# Nanobody designs against a predicted Oscillospiraceae endonuclease

Target sequence: MTDKRRTGNIAEQAVVDAMTSKGFQLITRNYNVHNVGEIDIAMRKGDTVYIIEVKSRLSGNPYQSSCEAVLGSKRRKVINTTKYLLRHYGLEEYDVIFLAGCVTHNKSGLVQKIEIIPFE

Starting nanobody (VHH): QVQLVEYGGGSVQAGGYLRLSCVASGSTFSKYSMGWYRQAPGKERELVASITPFGFTYYADSVKGRFTISRDNAKNTVYLQMNSLKPEDTAVYYCAARRYSLLGRYYWGQGTQVTVSS

The two are predicted to dock like this:
């Protein structure tokens, strides 16, 4: 397992754990639709589905940019993949929120901070 | 449909504070993500802060640590507490609401002026 893949798996699990501790329920992770797109984490609470993109960054860099959640050019792919996910799990009647899970870790991969912010 | 009215704007000296409120009427406020935007003369409107129905928040770098967004679903109100105000915070501040669809339209208030003098 490459360092990037191992770091990404740790970051995703950290986000799932943080959200679960707040009462969110996991729907799925790493949901992929061939030739459409992928979703890192999908969770639910109440009648709302939360689609979460995980972003990793290294601690200790004062000039590192803020964690921001901008869909930009991938907006259509994210929307389309989400539609497949909702149909797959029978959740088409639910509202959808898009979040970024911003994980700050040190060089050894230890998670230092998790920020959950909404996409604009 | 949702209608939004902002309150609390005004003039203060640098270092001062203001609290903006935005009261929503119409449909179910608790399902909307709420935001505060601002627009200074000659500049583009920028997102200042936002909050989801379950309390996840975002802040622009220029206001982190100084501004706090909060919501009270029982009162259909979103707040922006603005501390340590600077002249560059001078702008018209707009309340915005968006239901969770990425295809959904923003609903906007008419704005409230905030002026910070040096």
């Amino acid at each position: 397992m490459t360092d990037k893949r191992r770091t990404g798996n740790i970051a995703e699990q950290a986000v799932v754990d943080a959200m679960t501790s707040k009462g969110f329920q996991l729907i799925t992770r790493n949901y992929n639709v061939h030739n459409v797109g992928e979703i890192d984490i999908a969770m639910r609470k109440g009648d709302t589905v939360y689609i979460i993109e995980v972003k990793s960054r290294l601690s200790g860099n004062p000039y590192q940019s803020s964690c921001e959640a901008v869909l930009g050019s991938k907006r259509r792919k994210v929307i389309n993949t989400t539609k497949y996910l909702l149909r797959h799990y029978g959740l088409e009647e639910y509202d959808v929120i898009f979040l970024a899970g911003c994980v700050t870790h040190n060089k050894s991969g230890l998670v230092q901070k998790i920020e959950i912010i909404p996409f604009e | 449909q949702v209608q939004l009215v902002e309150y609390g704007g005004g003039s203060v000296q640098a270092g001062g504070y203001l609290r903006l409120s935005c009261v929503a009427s119409g449909s179910t406020f608790s399902k909307y993500s709420m935001g505060w935007y601002r627009q200074a003369p000659g500049k583009e409107r920028e997102l200042v802060a936002s909050i989801t129905p379950f309390g996840f928040t975002y802040y622009a770098d220029s206001v982190k640590g100084r501004f706090t967004i909060s919501r009270d679903n029982a009162k259909n109100t979103v707040y922006l507490q603005m501390n340590s105000l600077k002249p560059e915070d001078t702008a018209v501040y707009y309340c915005a609401a968006r239901r969770y669809s990425l295809l959904g339209r923003y609903y906007w208030g008419q704005g409230t002026q905030v002026t910070v003098s040096s």

The target was a predicted endonuclease, or possibly one domain of it, from unclassified Oscillospiraceae. Numbering runs sequentially along each chain, without an antibody scheme. All structures and binding outcomes here were computed, and none was measured.

The site combined a hydrophobic patch, including target F24, V96, I97, L99, I116 and P118, with acidic residues such as target D47, E93, D95 and E120. Binder CDR2 initially covered much of the patch, while CDR1 and CDR3 reached target D95. Each design was made from, and compared with, the best so far, called the parent.

## 1. G104L

Binder G104, in CDR3, had no consistent contact with the target. Leucine there was expected to hurt binding, and the parent stayed. The complex could not be modelled reliably. Leucine may have restricted the loop, though the contacts offered no explanation.

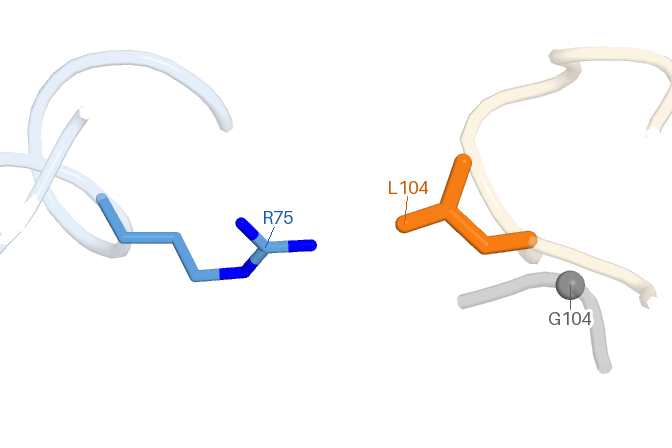
G104L beside target R75, with the old side chain gray, the new one orange and target residues blue. Dashes in these pictures mark polar contacts in a single prediction; a bond that most other predictions lack is treated as absent in the text.

## 2. S50Q and L102R

Binder S50 in CDR2 grazed target P118, and L102 in CDR3 lightly touched target I79 and F98. Together the edits were expected to help, and both were carried forward. Q50 rested against target P118 and R102 formed a salt bridge with target E93, although binder Y100 left target I97. Longer reach and charge pairing could each have contributed.

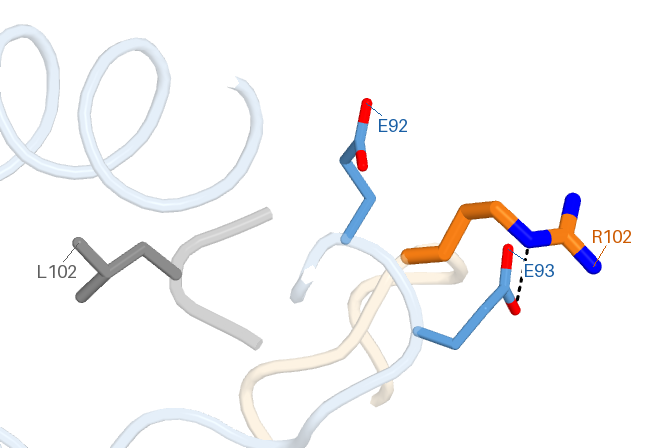
L102R with target E92 and E93, the old binder superposed on the new pose.

## 3. K31Y and S101R

Binder K31 in CDR1 now only brushed target D95, while S101 in CDR3 skimmed target Y94 and D95. The pair was expected to hurt greatly and was dropped. No dependable pose emerged. Extra bulk at either position may have outweighed any benefit of arginine near an acid.

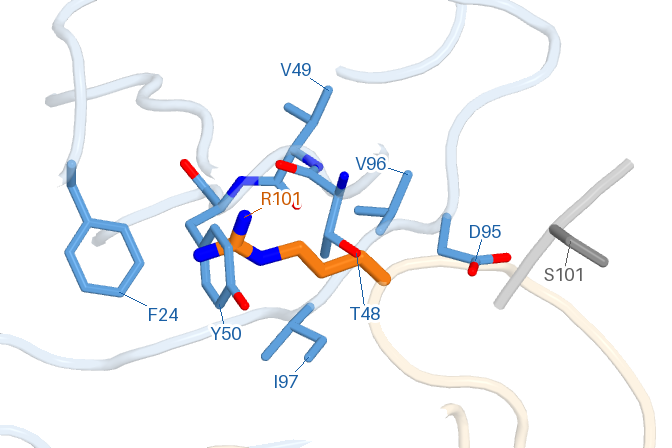
S101R in the parent's pose, near target Y50, D95, V96 and I97.

## 4. T52S and Y58F

In CDR2, binder T52 lay against target I97 and P118, and Y58 against target E68, I117 and P118. Despite their conservative look, these edits were expected to hurt badly, so the parent remained. The binder's placement became uncertain. Either threonine's methyl or tyrosine's hydroxyl may have mattered.

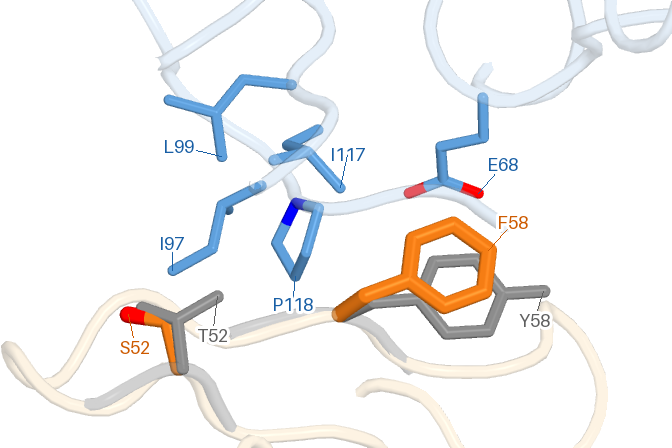
T52S and Y58F in the parent's pose, near target E68, I97 and P118.

## 5. F54L

Binder F54, in CDR2, leaned on target K45. Leucine was expected to help greatly, and this design became the parent. L54 sat against target F24 instead. The smaller, branched side chain probably fitted the hydrophobic patch better than a rigid ring beside a lysine.

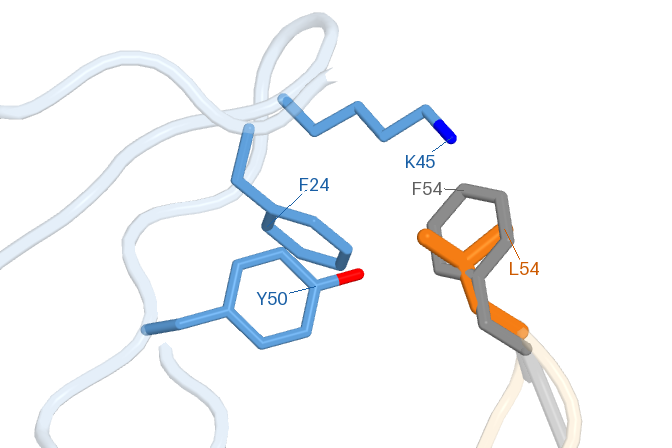
F54L with target F24, K45 and Y50.

## 6. Q50S and R102G

Binder Q50 contacted target P118, and R102 paired with target E93. Shortening both was expected to hurt, and neither edit was kept. S50 hardly reached the proline, and G102 made no lasting contact. This supported the value of the longer pair without separating their contributions.

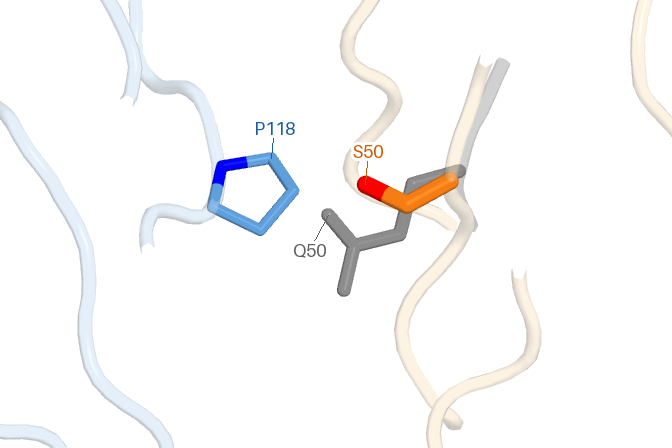
Q50S beside target P118.

## 7. T52M

Binder T52 sat against target I97 and P118. Methionine was expected to hurt severely, leaving the parent in place. The model found no convincing arrangement, suggesting that this spot suited threonine's compact, branched shape better than a long side chain.

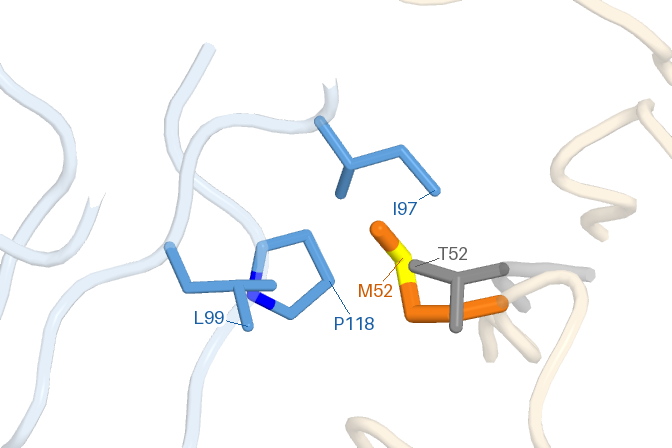
T52M with target I97, L99 and P118.

## 8. R99K and Y100S

In CDR3, binder R99 formed a salt bridge with target D95. Binder Y100 lay against target V96 and F98 and made a backbone-to-backbone hydrogen bond with V96. The edits were expected to hurt greatly and were discarded. K99 scarcely reached target D95, S100 shifted to target D95 and I97, and binder R102 lost its salt bridge. The loop seemed to have slipped, through either edit or both.

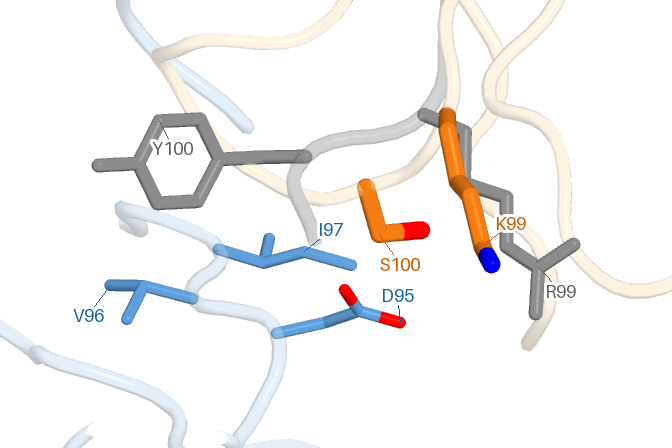
R99K and Y100S with target D95, V96 and I97, the old binder superposed on the new pose.

## 9. R98T and R102Y

Binder R98, in CDR3, grazed target E120, while R102 paired with target E93. This combination was expected to hurt, and the parent stood. T98 had no stable contact. Y102 settled on target I79, V96 and F98, and binder S101 reached target E120, but binder Y100 lost its hydrogen bond and packing. The new tyrosine may have displaced the existing one, and both edits removed positive charge near target acids.

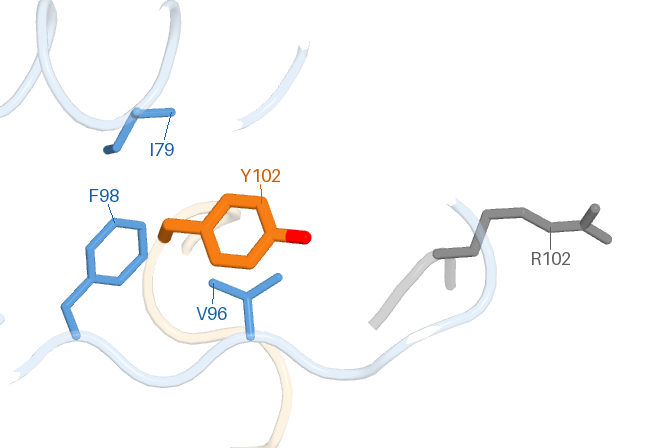
R102Y with target I79, V96 and F98, the old binder superposed on the new pose.

## 10. Y58S and Y100N

Binder Y58 covered target E68, I117 and P118, and Y100 engaged target V96 and F98. Replacing both rings was expected to hurt, so neither edit advanced. S58 retained only target P118. N100 kept the backbone hydrogen bond but lay against target I97. Binder K64 gained a salt bridge to target E68, and binder Y106 a hydrogen bond to target E120, apparently too little to replace the aromatic packing.

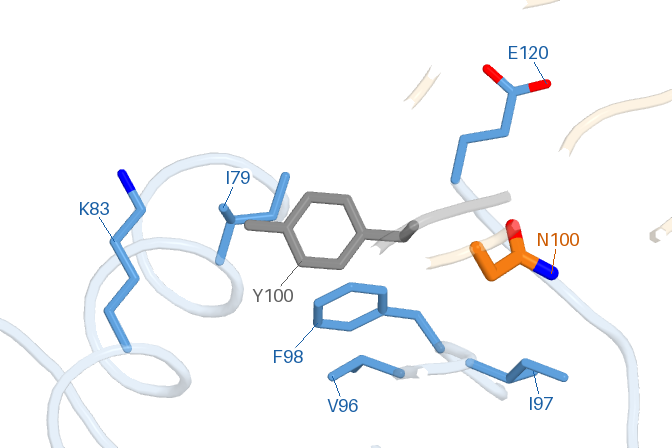
Y100N near target V96, I97 and F98.

## 11. F56H and Y58R

Binder F56, in CDR2, nestled among target M19, F24, L99 and I116, while Y58 met target E68, I117 and P118. A large setback was the forecast: the edits were expected to hurt and were rejected. No trustworthy pose remained. Polar histidine plausibly suited the hydrophobic cluster poorly, though arginine could also have been responsible.

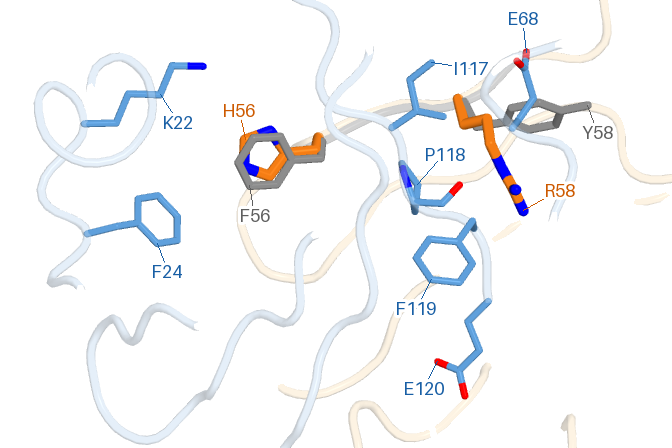
F56H and Y58R in the parent's pose, near target F24, E68 and P118.

## 12. S33V and Y100Q

Binder S33, in CDR1, brushed target I97, and Y100 held target V96 and F98. These edits were expected to hurt heavily, and the parent was retained. V33 still only grazed target I97. Q100 kept target F98 but lost V96, and binder R102's salt bridge disappeared. New hydrogen bonds from binder S101 and Y106 to target D95 and E120, respectively, apparently could not compensate.

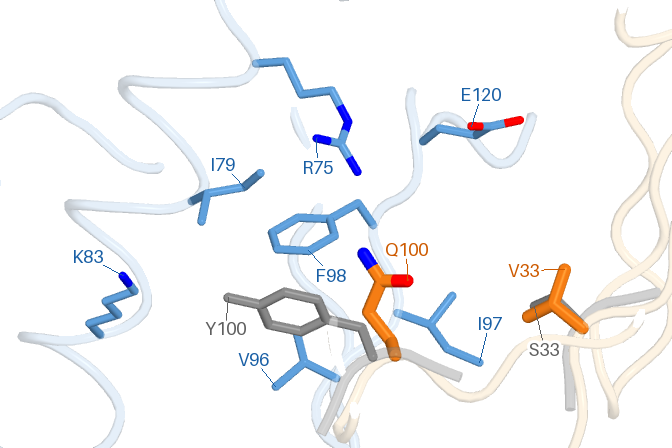
S33V and Y100Q near target V96, I97, F98 and E120.

## 13. R98K

Binder R98 made marginal contact with target E120. Lysine was expected to help and was carried forward. K98 also only grazed E120, but binder Q50 gained a hydrogen bond to that residue's backbone, and binder Y100 bonded to it too. The slimmer side chain may have made room for them while preserving the charge.

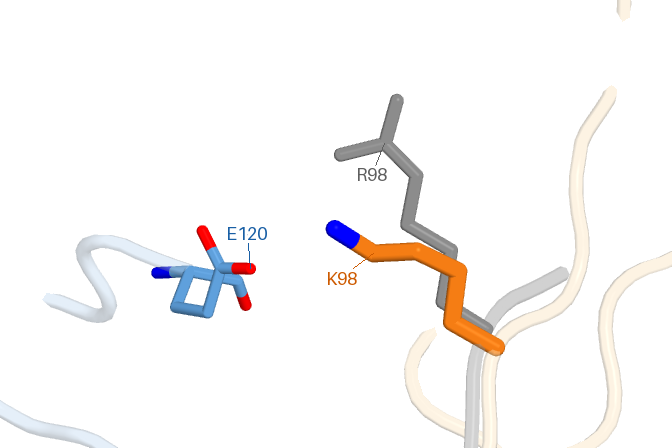
R98K beside target E120.

## 14. T52S and R99D

Binder T52 rested on target P118, and R99 both lay against and paired with target D95. The edits were expected to hurt greatly and were set aside. The pose could not be settled. Aspartate probably repelled target D95, although T52S had also featured in the loss in design 4.

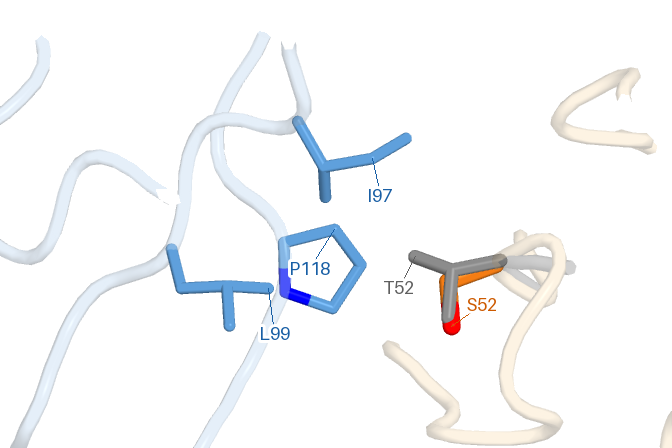
T52S in the parent's pose, near target I97, L99 and P118.

## 15. R99L

This edit changed only binder R99, the salt-bridge partner of target D95. It too was expected to hurt greatly, and the parent stayed. No credible complex was predicted. Leucine could supply packing but no charge, pointing to the salt bridge as an anchor.

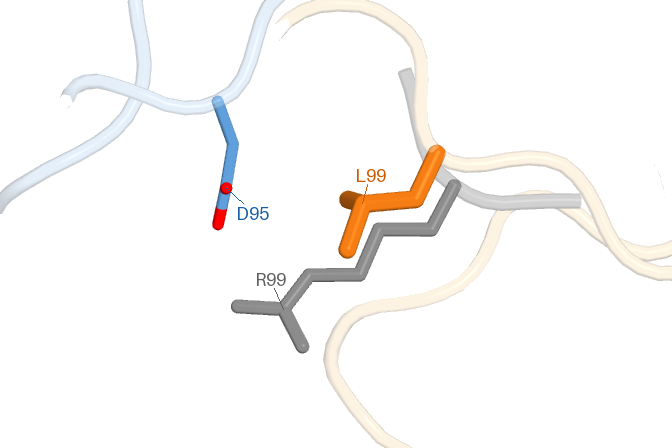
R99L beside target D95.

## 16. T57I and G104L

Binder T57, in CDR2, skimmed target I116, I117 and P118, while G104 had no persistent contact. The pair was expected to help, and both edits were kept. I57 only brushed target I117 and P118, and L104 grazed target E120. Binder K98 gained a salt bridge to target E120 and binder S101 a hydrogen bond to target D95, while binder Q50 and Y100 released E120. The benefit may have been indirect. Given design 1, the effect of G104L apparently depended on its surroundings, or T57I outweighed it.

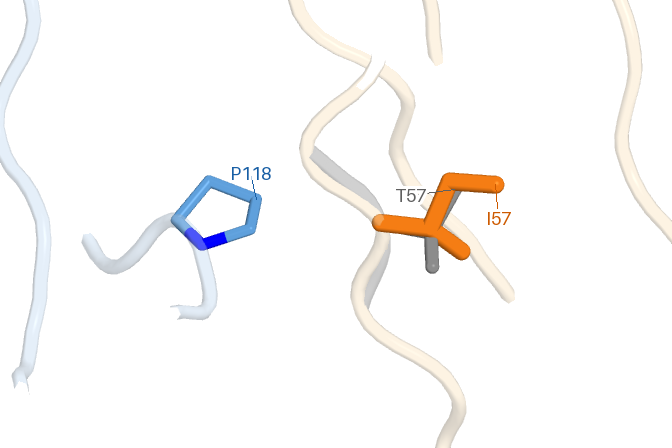
T57I beside target P118.

## What the target wanted

Design 16 was the best overall, combining S50Q, F54L, T57I, R98K, L102R and G104L. It had a confidently modelled interface and was predicted to bind far better than the start.

Final sequence: QVQLVEYGGGSVQAGGYLRLSCVASGSTFSKYSMGWYRQAPGKERELVAQITPLGFIYYADSVKGRFTISRDNAKNTVYLQMNSLKPEDTAVYYCAAKRYSRLLRYYWGQGTQVTVSS

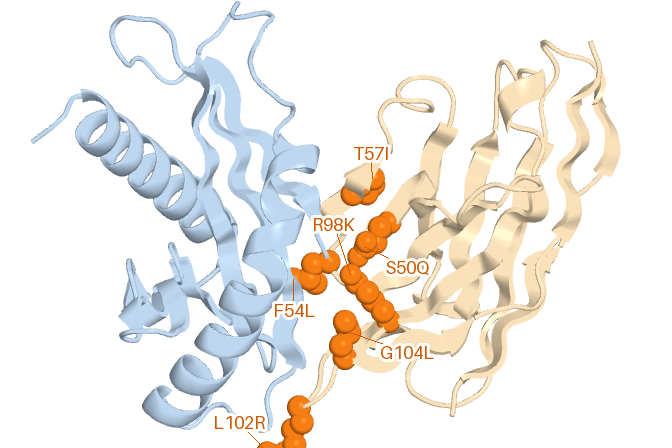
The final complex, with the target pale blue, the binder pale orange and changed side chains as orange spheres.

The predictions favored close hydrophobic packing from CDR2: compact T52 against target P118, P53 on target I97, L54 against target F24, and F56 in the cluster of target M19, F24, L99 and I116. Binder Q50 and aromatic Y58 added contact with target P118.

In CDR3 they favored positive side chains, with K98, R99 and R102 pairing with target E120, D95 and E93, respectively. Between them, Y100 supplied a ring against target V96 and F98 plus a backbone hydrogen bond, and small S101 bonded to target D95.

The clearest things to avoid were methionine at binder position 52 and loss of the charge at 99. Serine at 52, histidine at 56, replacements for Y58 or Y100, and removal of R102 were also disfavored, but were tested only alongside other edits.